The target is anti-sigma-F factor Fin from Alicyclobacillus.

Target sequence: MRFEYVCRYCRQKIGAVENPRWSLGDAMERLGLHHLDPDHQQDVIRPREDQIEIQTVCDTCEQAVARHPELLLEGSIIQ

Starting nanobody, numbered sequentially along the chain: EVQLVESGGGLVKPGGSLRLSCAASGFSVDSVLMAWFRQAPGKEREFVSAIDKGGIIRYARSVKGRFTISRDNAKNSLYLQMNSLRAEDTAVYYCAALVHYYLGGRRMASVSWGQGTLVTVSS

Co-folded model of the target and the binder:
């Protein structure tokens, strides 16, 4: 299974982890995703057709959000 | 587990005061950007105030001078002191944090939200 780490604001690929022998459960345990609460997991873990995308915030965008905190709304799925 | 739990909302008359609390778990409140947002009935959620990890504080123009954001590292909590309350301050108030964690040896960041606390300002 392939996991790709992507900045939610600028869409920059930060990294990836791939292991074809891992189930989703194996990957969640090994990557530490099981420590996130369920609502946080839903926000961070995004299934795609051929991989799972892990939403994060890169250093550049983190600095931009600190200067413009209203951007926290755009980094979340709020409906 | 990362959690944010707001409390302190209630009914207050115009000109009154309330103090909101946001109890954080799973991270330290002084290590991240934290913020208050609010959502009035039928409106979009809007920025109220924020404090970054360096201690720089920002306020929305509509609340500056009336609201004070602070944090208490010993209680791992964020606060919003709201003074001189007005009817237009009526909203559900949300705590938010840009929380860091480690996945696969990488430092990652995510936005976490609380469930909200209702503030009603009414004559």
């Amino acid at each position: 299974m392939r996991f790709e780490y992507v900045c939610r604001y600028c869409r920059q690929k930060i990294g990836a982890v791939e292991n074809p022998r891992w189930s989703l459960g194996d990957a969640m345990e090994r990557l530490g995703l099981h420590h996130l609460d369920p609502d946080h997991q839903q926000d961070v873990i995004r299934p795609r057709e051929d991989q799972i995308e892990i939403q994060t915030v890169c250093d550049t965008c983190e600095q931009a959000v600190a200067r413009h905190p209203e951007l926290l709304l755009e980094g979340s799925i709020i409906q | 587990e990362v959690q944010l739990v707001e409390s302190g909302g209630g009914l207050v008359k115009p000109g009154g005061s309330l103090r909101l609390s946001c109890a954080a778990s799973g991270f330290s409140v002084d290590s991240v950007l934290m913020a208050w947002f609010r959502q009035a009935p039928g409106k979009e959620r809007e920025f109220v105030s924020a404090i970054d990890k360096g201690g720089i504080i920002r306020y929305a123009r509509s609340v500056k001078g009336r609201f004070t954001i602070s944090r208490d590292n010993a209680k791992n909590s964020l606060y919003l002191q709201m003074n001189s309350l007005r009817a237009e301050d009526t909203a559900v108030y949300y705590c938010a944090a840009l929380v860091h964690y480690y996945l696969g040896g990488r430092r990652m960041a995510s936005v976490s939200w609380g469930q909200g606390t209702l503030v009603t300002v009414s004559s």

Every structure and binding outcome here is computed rather than measured.

## Trial 1: L98V/G104Y

In the binder's CDR3 loop, Leu98 rests against the target's Val57 and Glu62, while Gly104 only grazes target Leu31. How does L98V/G104Y affect recognition of the target?

Prediction: Recognition suffers, so the starting design remains the parent sequence, on which the next trial builds.

The variant has no reliably modelled pose. A shorter residue at 98 or a bulky ring at 104 could be responsible, and this trial cannot separate them.

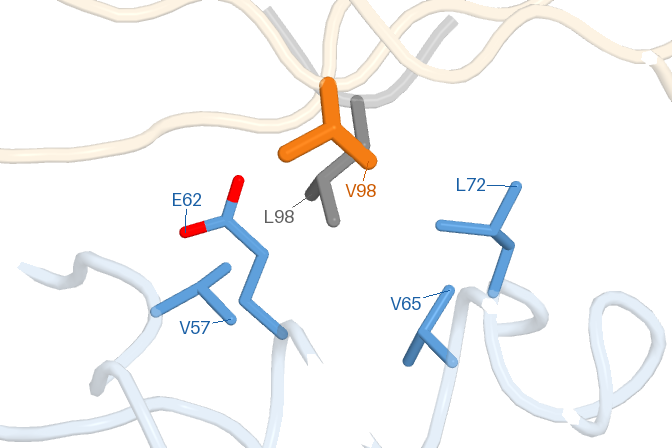
L98V, with the old side chain gray, the new one orange, and target Val57, Glu62, Val65 and Leu72 blue. Each close-up shows one of several predicted models, with close polar atoms joined by dashes; a bond that most other predictions lack is treated as absent in the text.

## Trial 2: M108R

Binder Met108, also in CDR3, lies against the target's Tyr5 and Thr56. What does M108R do to the interaction?

Prediction: It loosens the interaction, and Met108 stays.

The complex is too uncertain to show new contacts. A long, charged side chain may be a poor match for a surface that accommodates nonpolar methionine.

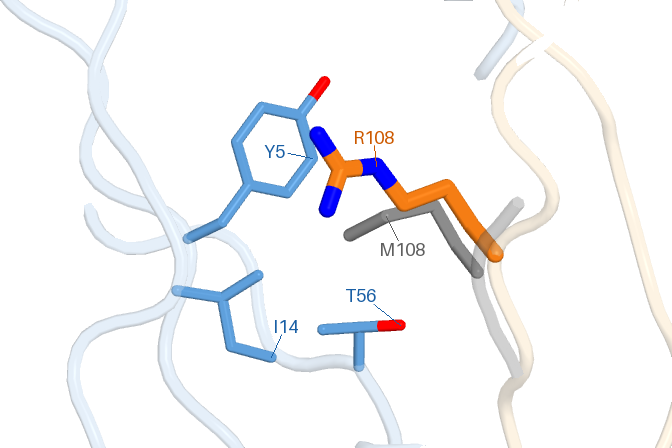
M108R beside target Tyr5, Ile14 and Thr56.

## Trial 3: M108Q

The same methionine, next to target Tyr5 and Thr56, now becomes glutamine. True or false: M108Q makes the nanobody a weaker binder?

Prediction: False; binding barely shifts, and the replacement is not kept.

Gln108 touches target Thr56 and hydrogen-bonds to it, but leaves Tyr5. Binder Leu103 also loses target Gly32. The new bond may offset the lost packing, without the burden of arginine's charge.

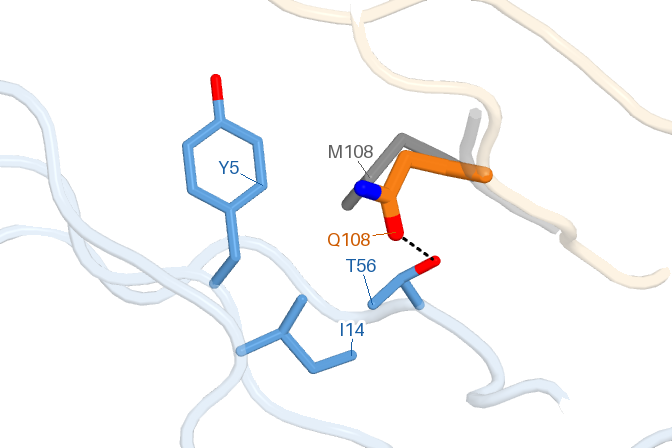
M108Q beside target Tyr5, Ile14 and Thr56.

## Trial 4: L98F

An aromatic ring replaces binder Leu98, which touches target Val57 and Glu62. Could L98F boost binding?

Prediction: No, it likely reduces binding, and Leu98 stays.

Phe98 keeps both contacts and reaches target Leu72. Elsewhere, binder Ser110 loses its hydrogen bond and packing with target His40, although binder Glu1 escapes the like charge of target Asp37. The ring may nudge the loop out of place, costing more than it gains.

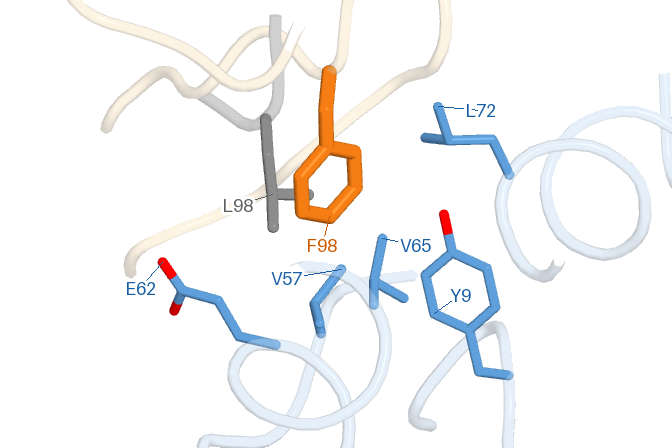
L98F among target Tyr9, Val57, Glu62, Val65 and Leu72.

## Trial 5: L98R

This replacement puts a positive charge where binder Leu98 meets target Val57 and Glu62. Is L98R likely to harm binding?

Prediction: Yes, likely very harmful. The parent sequence is unchanged.

Pairing with target Glu62 might seem attractive, but no dependable pose emerges. The surroundings are largely nonpolar, so burying a charge here probably costs more than a salt bridge could repay.

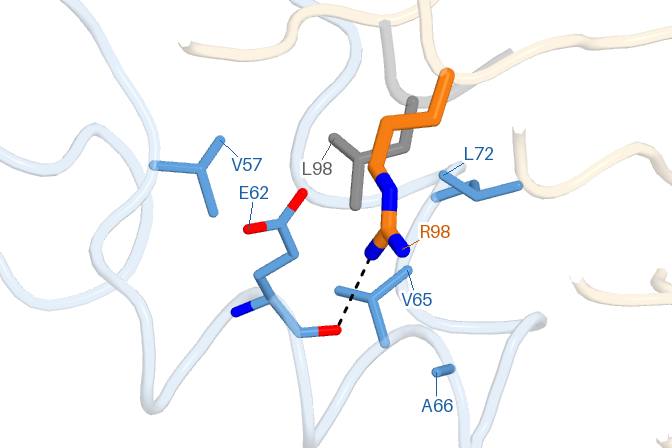
L98R among target Val57, Glu62, Val65, Ala66 and Leu72.

## Trial 6: L33Y

The binder's Leu33, in CDR1, sits against the target's helical residues Val65, Ala66 and Leu72. What effect does L33Y have on recognition?

Prediction: Recognition looks essentially the same, and the leucine is retained.

Tyr33 keeps those contacts and hydrogen-bonds to the backbone of target Val65. Binder Phe37 gains target Pro69 and binder Leu103 gains target Leu36, but binder Ala50 and Arg58 lose Pro69, and binder Phe47 loses target Glu70. Gains and losses appear to cancel.

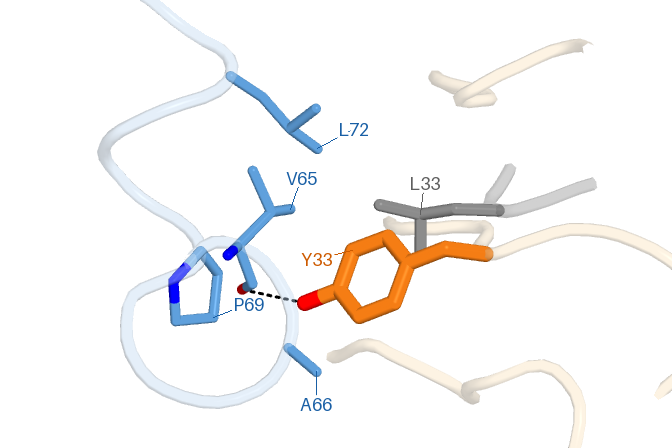
L33Y beside target Val65, Ala66, Pro69 and Leu72.

## Trial 7: V111Y

Binder Val111, late in CDR3, leans on target Leu72. What happens to the interaction with V111Y?

Prediction: It loosens, so Val111 stays.

The modelled arrangement is too doubtful to interpret. Tyrosine is much larger than valine and may simply lack room.

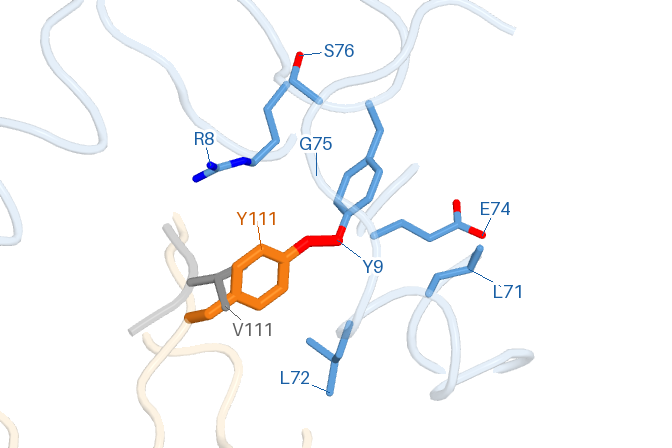
V111Y near target Arg8, Tyr9, Leu72 and Ser76.

## Trial 8: L98K

Lysine takes the place of binder Leu98 beside target Val57 and Glu62. True or false: L98K weakens binding?

Prediction: True, binding becomes much weaker, and the replacement is dropped.

As with arginine, the binder cannot be placed with confidence. The shared result suggests that this position tolerates positive charge poorly, despite the nearby glutamate.

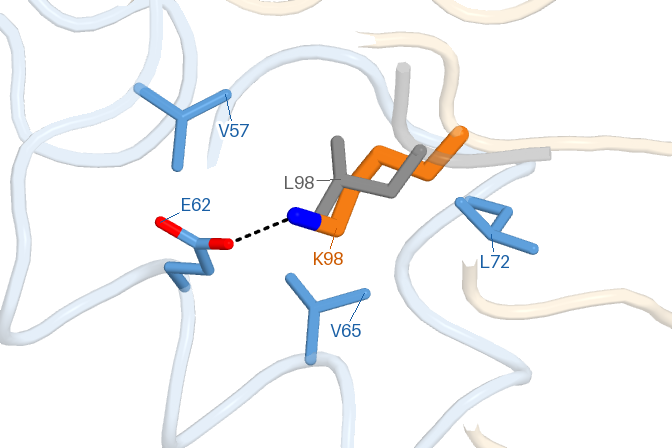
L98K among target Val57, Glu62, Val65 and Leu72.

## Trial 9: L98W

Binder Leu98, in contact with target Val57 and Glu62, gives way to the largest aromatic side chain. Could L98W strengthen binding?

Prediction: No, binding likely falls, and the parent sequence stands.

Trp98 keeps these neighbours and adds target Val65 and Leu72. However, binder His100 and Leu103 lose packing with target Glu62 and Leu31 respectively, and binder Ala109 loses its backbone hydrogen bond to target Thr56. As with phenylalanine, local bulk seems to disturb the rest of CDR3.

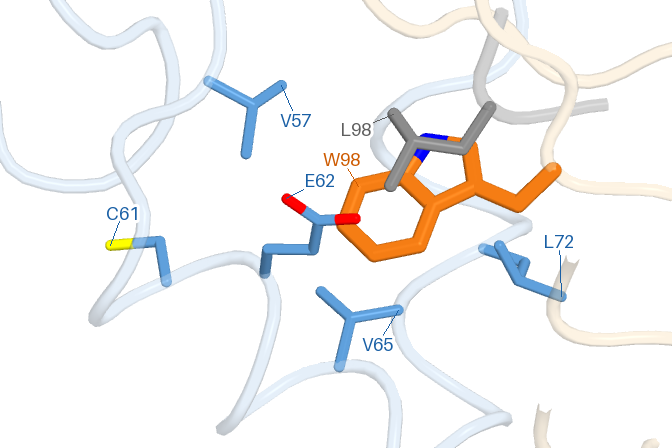
L98W among target Val57, Cys61, Glu62, Val65 and Leu72.

## Trial 10: L33T/L98F

Binder Leu33 covers target Val65, Ala66 and Leu72, and binder Leu98 meets target Val57 and Glu62. Is L33T/L98F likely to be harmful?

Prediction: Yes, likely severely so, and both leucines stay.

No trustworthy pose is available. L98F alone is less damaging, which suggests that small, polar threonine adds to the loss here, perhaps by covering less of the target's nonpolar surface.

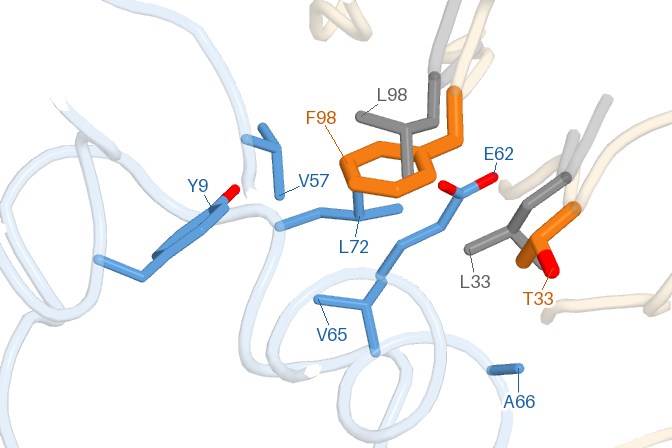
L33T/L98F near target Val57, Glu62, Val65, Ala66 and Leu72.

## Trial 11: V111A

This replacement trims binder Val111, which touches target Leu72. How does V111A change recognition?

Prediction: Recognition is about the same, and valine is retained.

Ala111 only brushes target Leu72, and binder Ser110 loses packing with target His40. Binder Leu98 now reaches Leu72, which may compensate. Position 111 seems to accept shrinking more readily than added bulk.

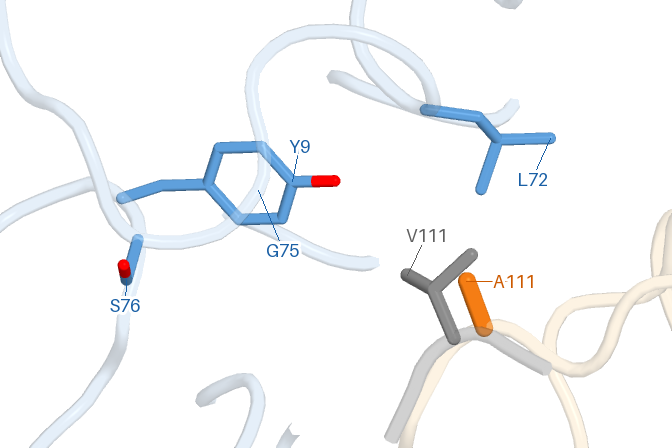
V111A near target Tyr9, Leu72, Gly75 and Ser76.

## Trial 12: Y101I

Binder Tyr101, in CDR3, makes only glancing contact with target His40. What does Y101I do to the interaction?

Prediction: It tightens the interaction, and Y101I joins the parent sequence.

Ile101 settles against target Leu36, as does binder Leu103. Binder Val2 meets target His40, and binder Lys53 forms a salt bridge with target Glu62. In exchange, binder Leu98 and His100 lose packing with Glu62, and Leu103 leaves target Leu31. A compact, nonpolar side chain plausibly suits Leu36 and lets the binder seat differently.

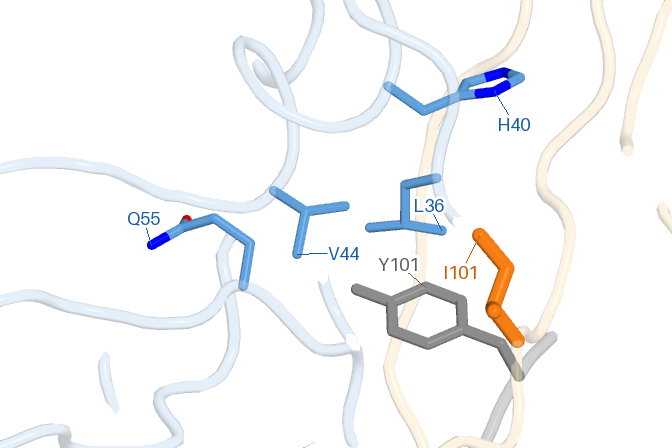
Y101I near target Leu36, His40, Val44 and Gln55.

## Trial 13: G104L

In the new parent sequence, binder Gly104 still hardly reaches target Leu31. True or false: G104L makes a weaker binder?

Prediction: False; binding changes little, and the replacement is not carried forward.

Leu104 does make contact with target Leu31. That contact may be too peripheral to matter much.

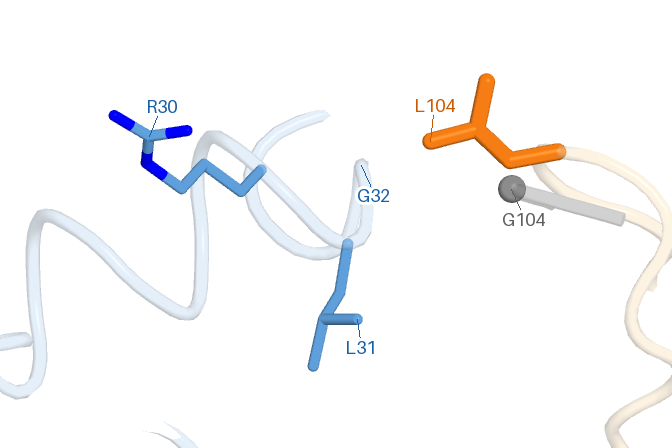
G104L beside target Arg30, Leu31 and Gly32.

## Trial 14: G104Q/R107I

Binder Gly104 skims target Leu31. Nearby in CDR3, Arg107 forms a salt bridge with target Asp59, hydrogen-bonds to the backbone of target Val57, and bonds through its own backbone to target Thr56. Could G104Q/R107I boost binding?

Prediction: Yes, it likely does, and both replacements enter the parent sequence.

Gln104 rests on target Leu31. Ile107 keeps the backbone bond to target Thr56 but gives up arginine's other interactions. These contacts do not readily explain the gain, and since neither replacement is tried alone, neither can take the credit.

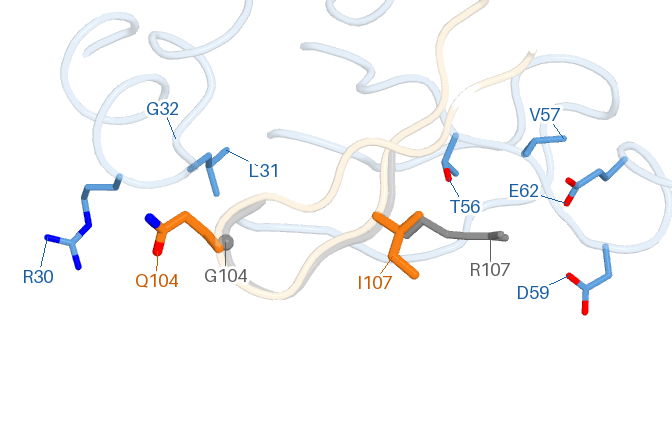
G104Q/R107I near target Leu31, Thr56, Val57, Asp59 and Glu62.

## Trial 15: M108V

In the current parent sequence, binder Met108 lies among the target's Tyr5, Leu33, Val44 and Ile54. Is M108V likely to harm binding?

Prediction: No, it is likely beneficial, and M108V is carried forward.

Val108 keeps target Val44 and Ile54, while binder Leu103 gains target Gly32 and Leu33. A short, branched, nonpolar residue may fit this patch while leaving room for Leu103. Valine also favors an extended backbone, which could help the loop lie along the target's strand.

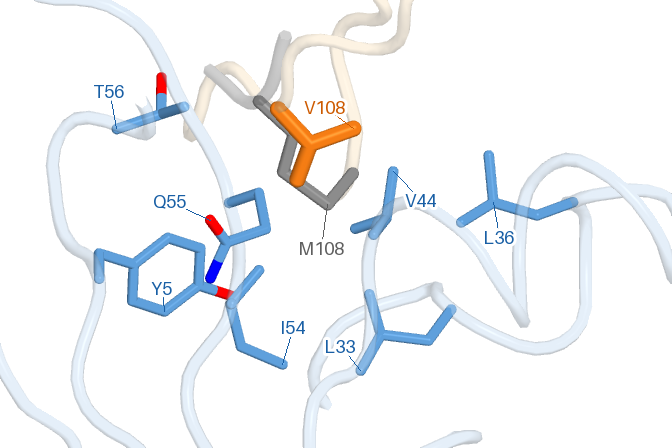
M108V among target Tyr5, Leu33, Val44, Ile54 and Thr56.

## Trial 16: V111N

Binder Val111 touches target Leu72 and now also hydrogen-bonds through its backbone to target Asp43. How does V111N affect recognition?

Prediction: Recognition suffers, and valine stays.

Asn111 trades those interactions for hydrogen bonds to target Tyr9 and the backbone of Leu72. Binder Leu33 and Trp113 gain target Pro69 and Leu72 respectively. The new bonds probably fail to repay the lost interactions and the cost of stripping water from an amide.

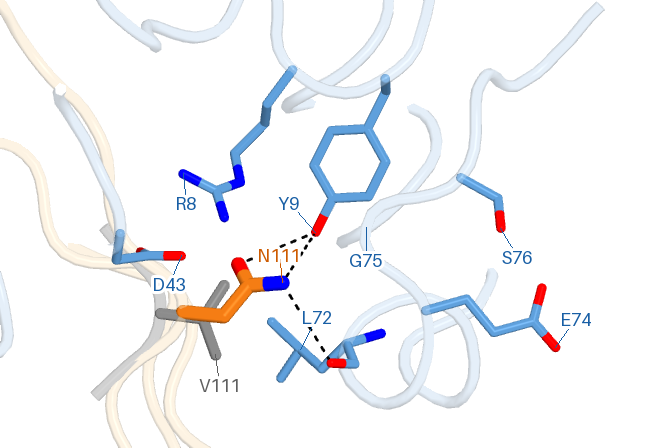
V111N near target Tyr9, Asp43, Leu72 and Ser76.

## What the predictions favor

The best design overall carries Y101I/G104Q/R107I/M108V. It is predicted to bind far better than the start, with a confidently modelled interface.

Its sequence: EVQLVESGGGLVKPGGSLRLSCAASGFSVDSVLMAWFRQAPGKEREFVSAIDKGGIIRYARSVKGRFTISRDNAKNSLYLQMNSLRAEDTAVYYCAALVHIYLQGRIVASVSWGQGTLVTVSS

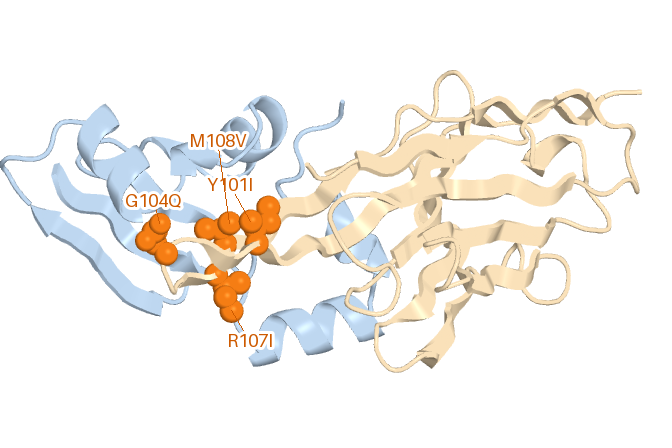
The whole complex, with the target pale blue, the binder pale orange and the Y101I/G104Q/R107I/M108V side chains as orange spheres.

The predictions favor aliphatic side chains in CDR3: Ile101 and Leu103 against target Leu36, and Val108 against target Val44 and Ile54. Gln104 and Ile107 are supported only as a pair. The binder's backbone at 107, 109 and 111 hydrogen-bonds to target Thr56, Gln55 and Asp43 respectively, while binder Ser110 and Ser112 bond to target Asp43 and His40.

The target's helical surface from Val65 to Leu73 is covered by binder Leu33, Phe37, Phe47, Arg58 and Trp113, with binder Lys53 pairing with target Glu62 nearby. Binder position 33 accepts leucine or tyrosine, position 111 prefers small, nonpolar valine or alanine, and position 98 does best with leucine, even though it makes no clear target contact in the best design.

On the binder, the predictions argue most strongly against positive charge at 98 and against Thr33 combined with Phe98. They also disfavor aromatic bulk at 98, arginine at 108, and tyrosine or asparagine at 111. Extra contacts at one position are no guarantee of better predicted binding, so judge each replacement by its effect on the whole interface.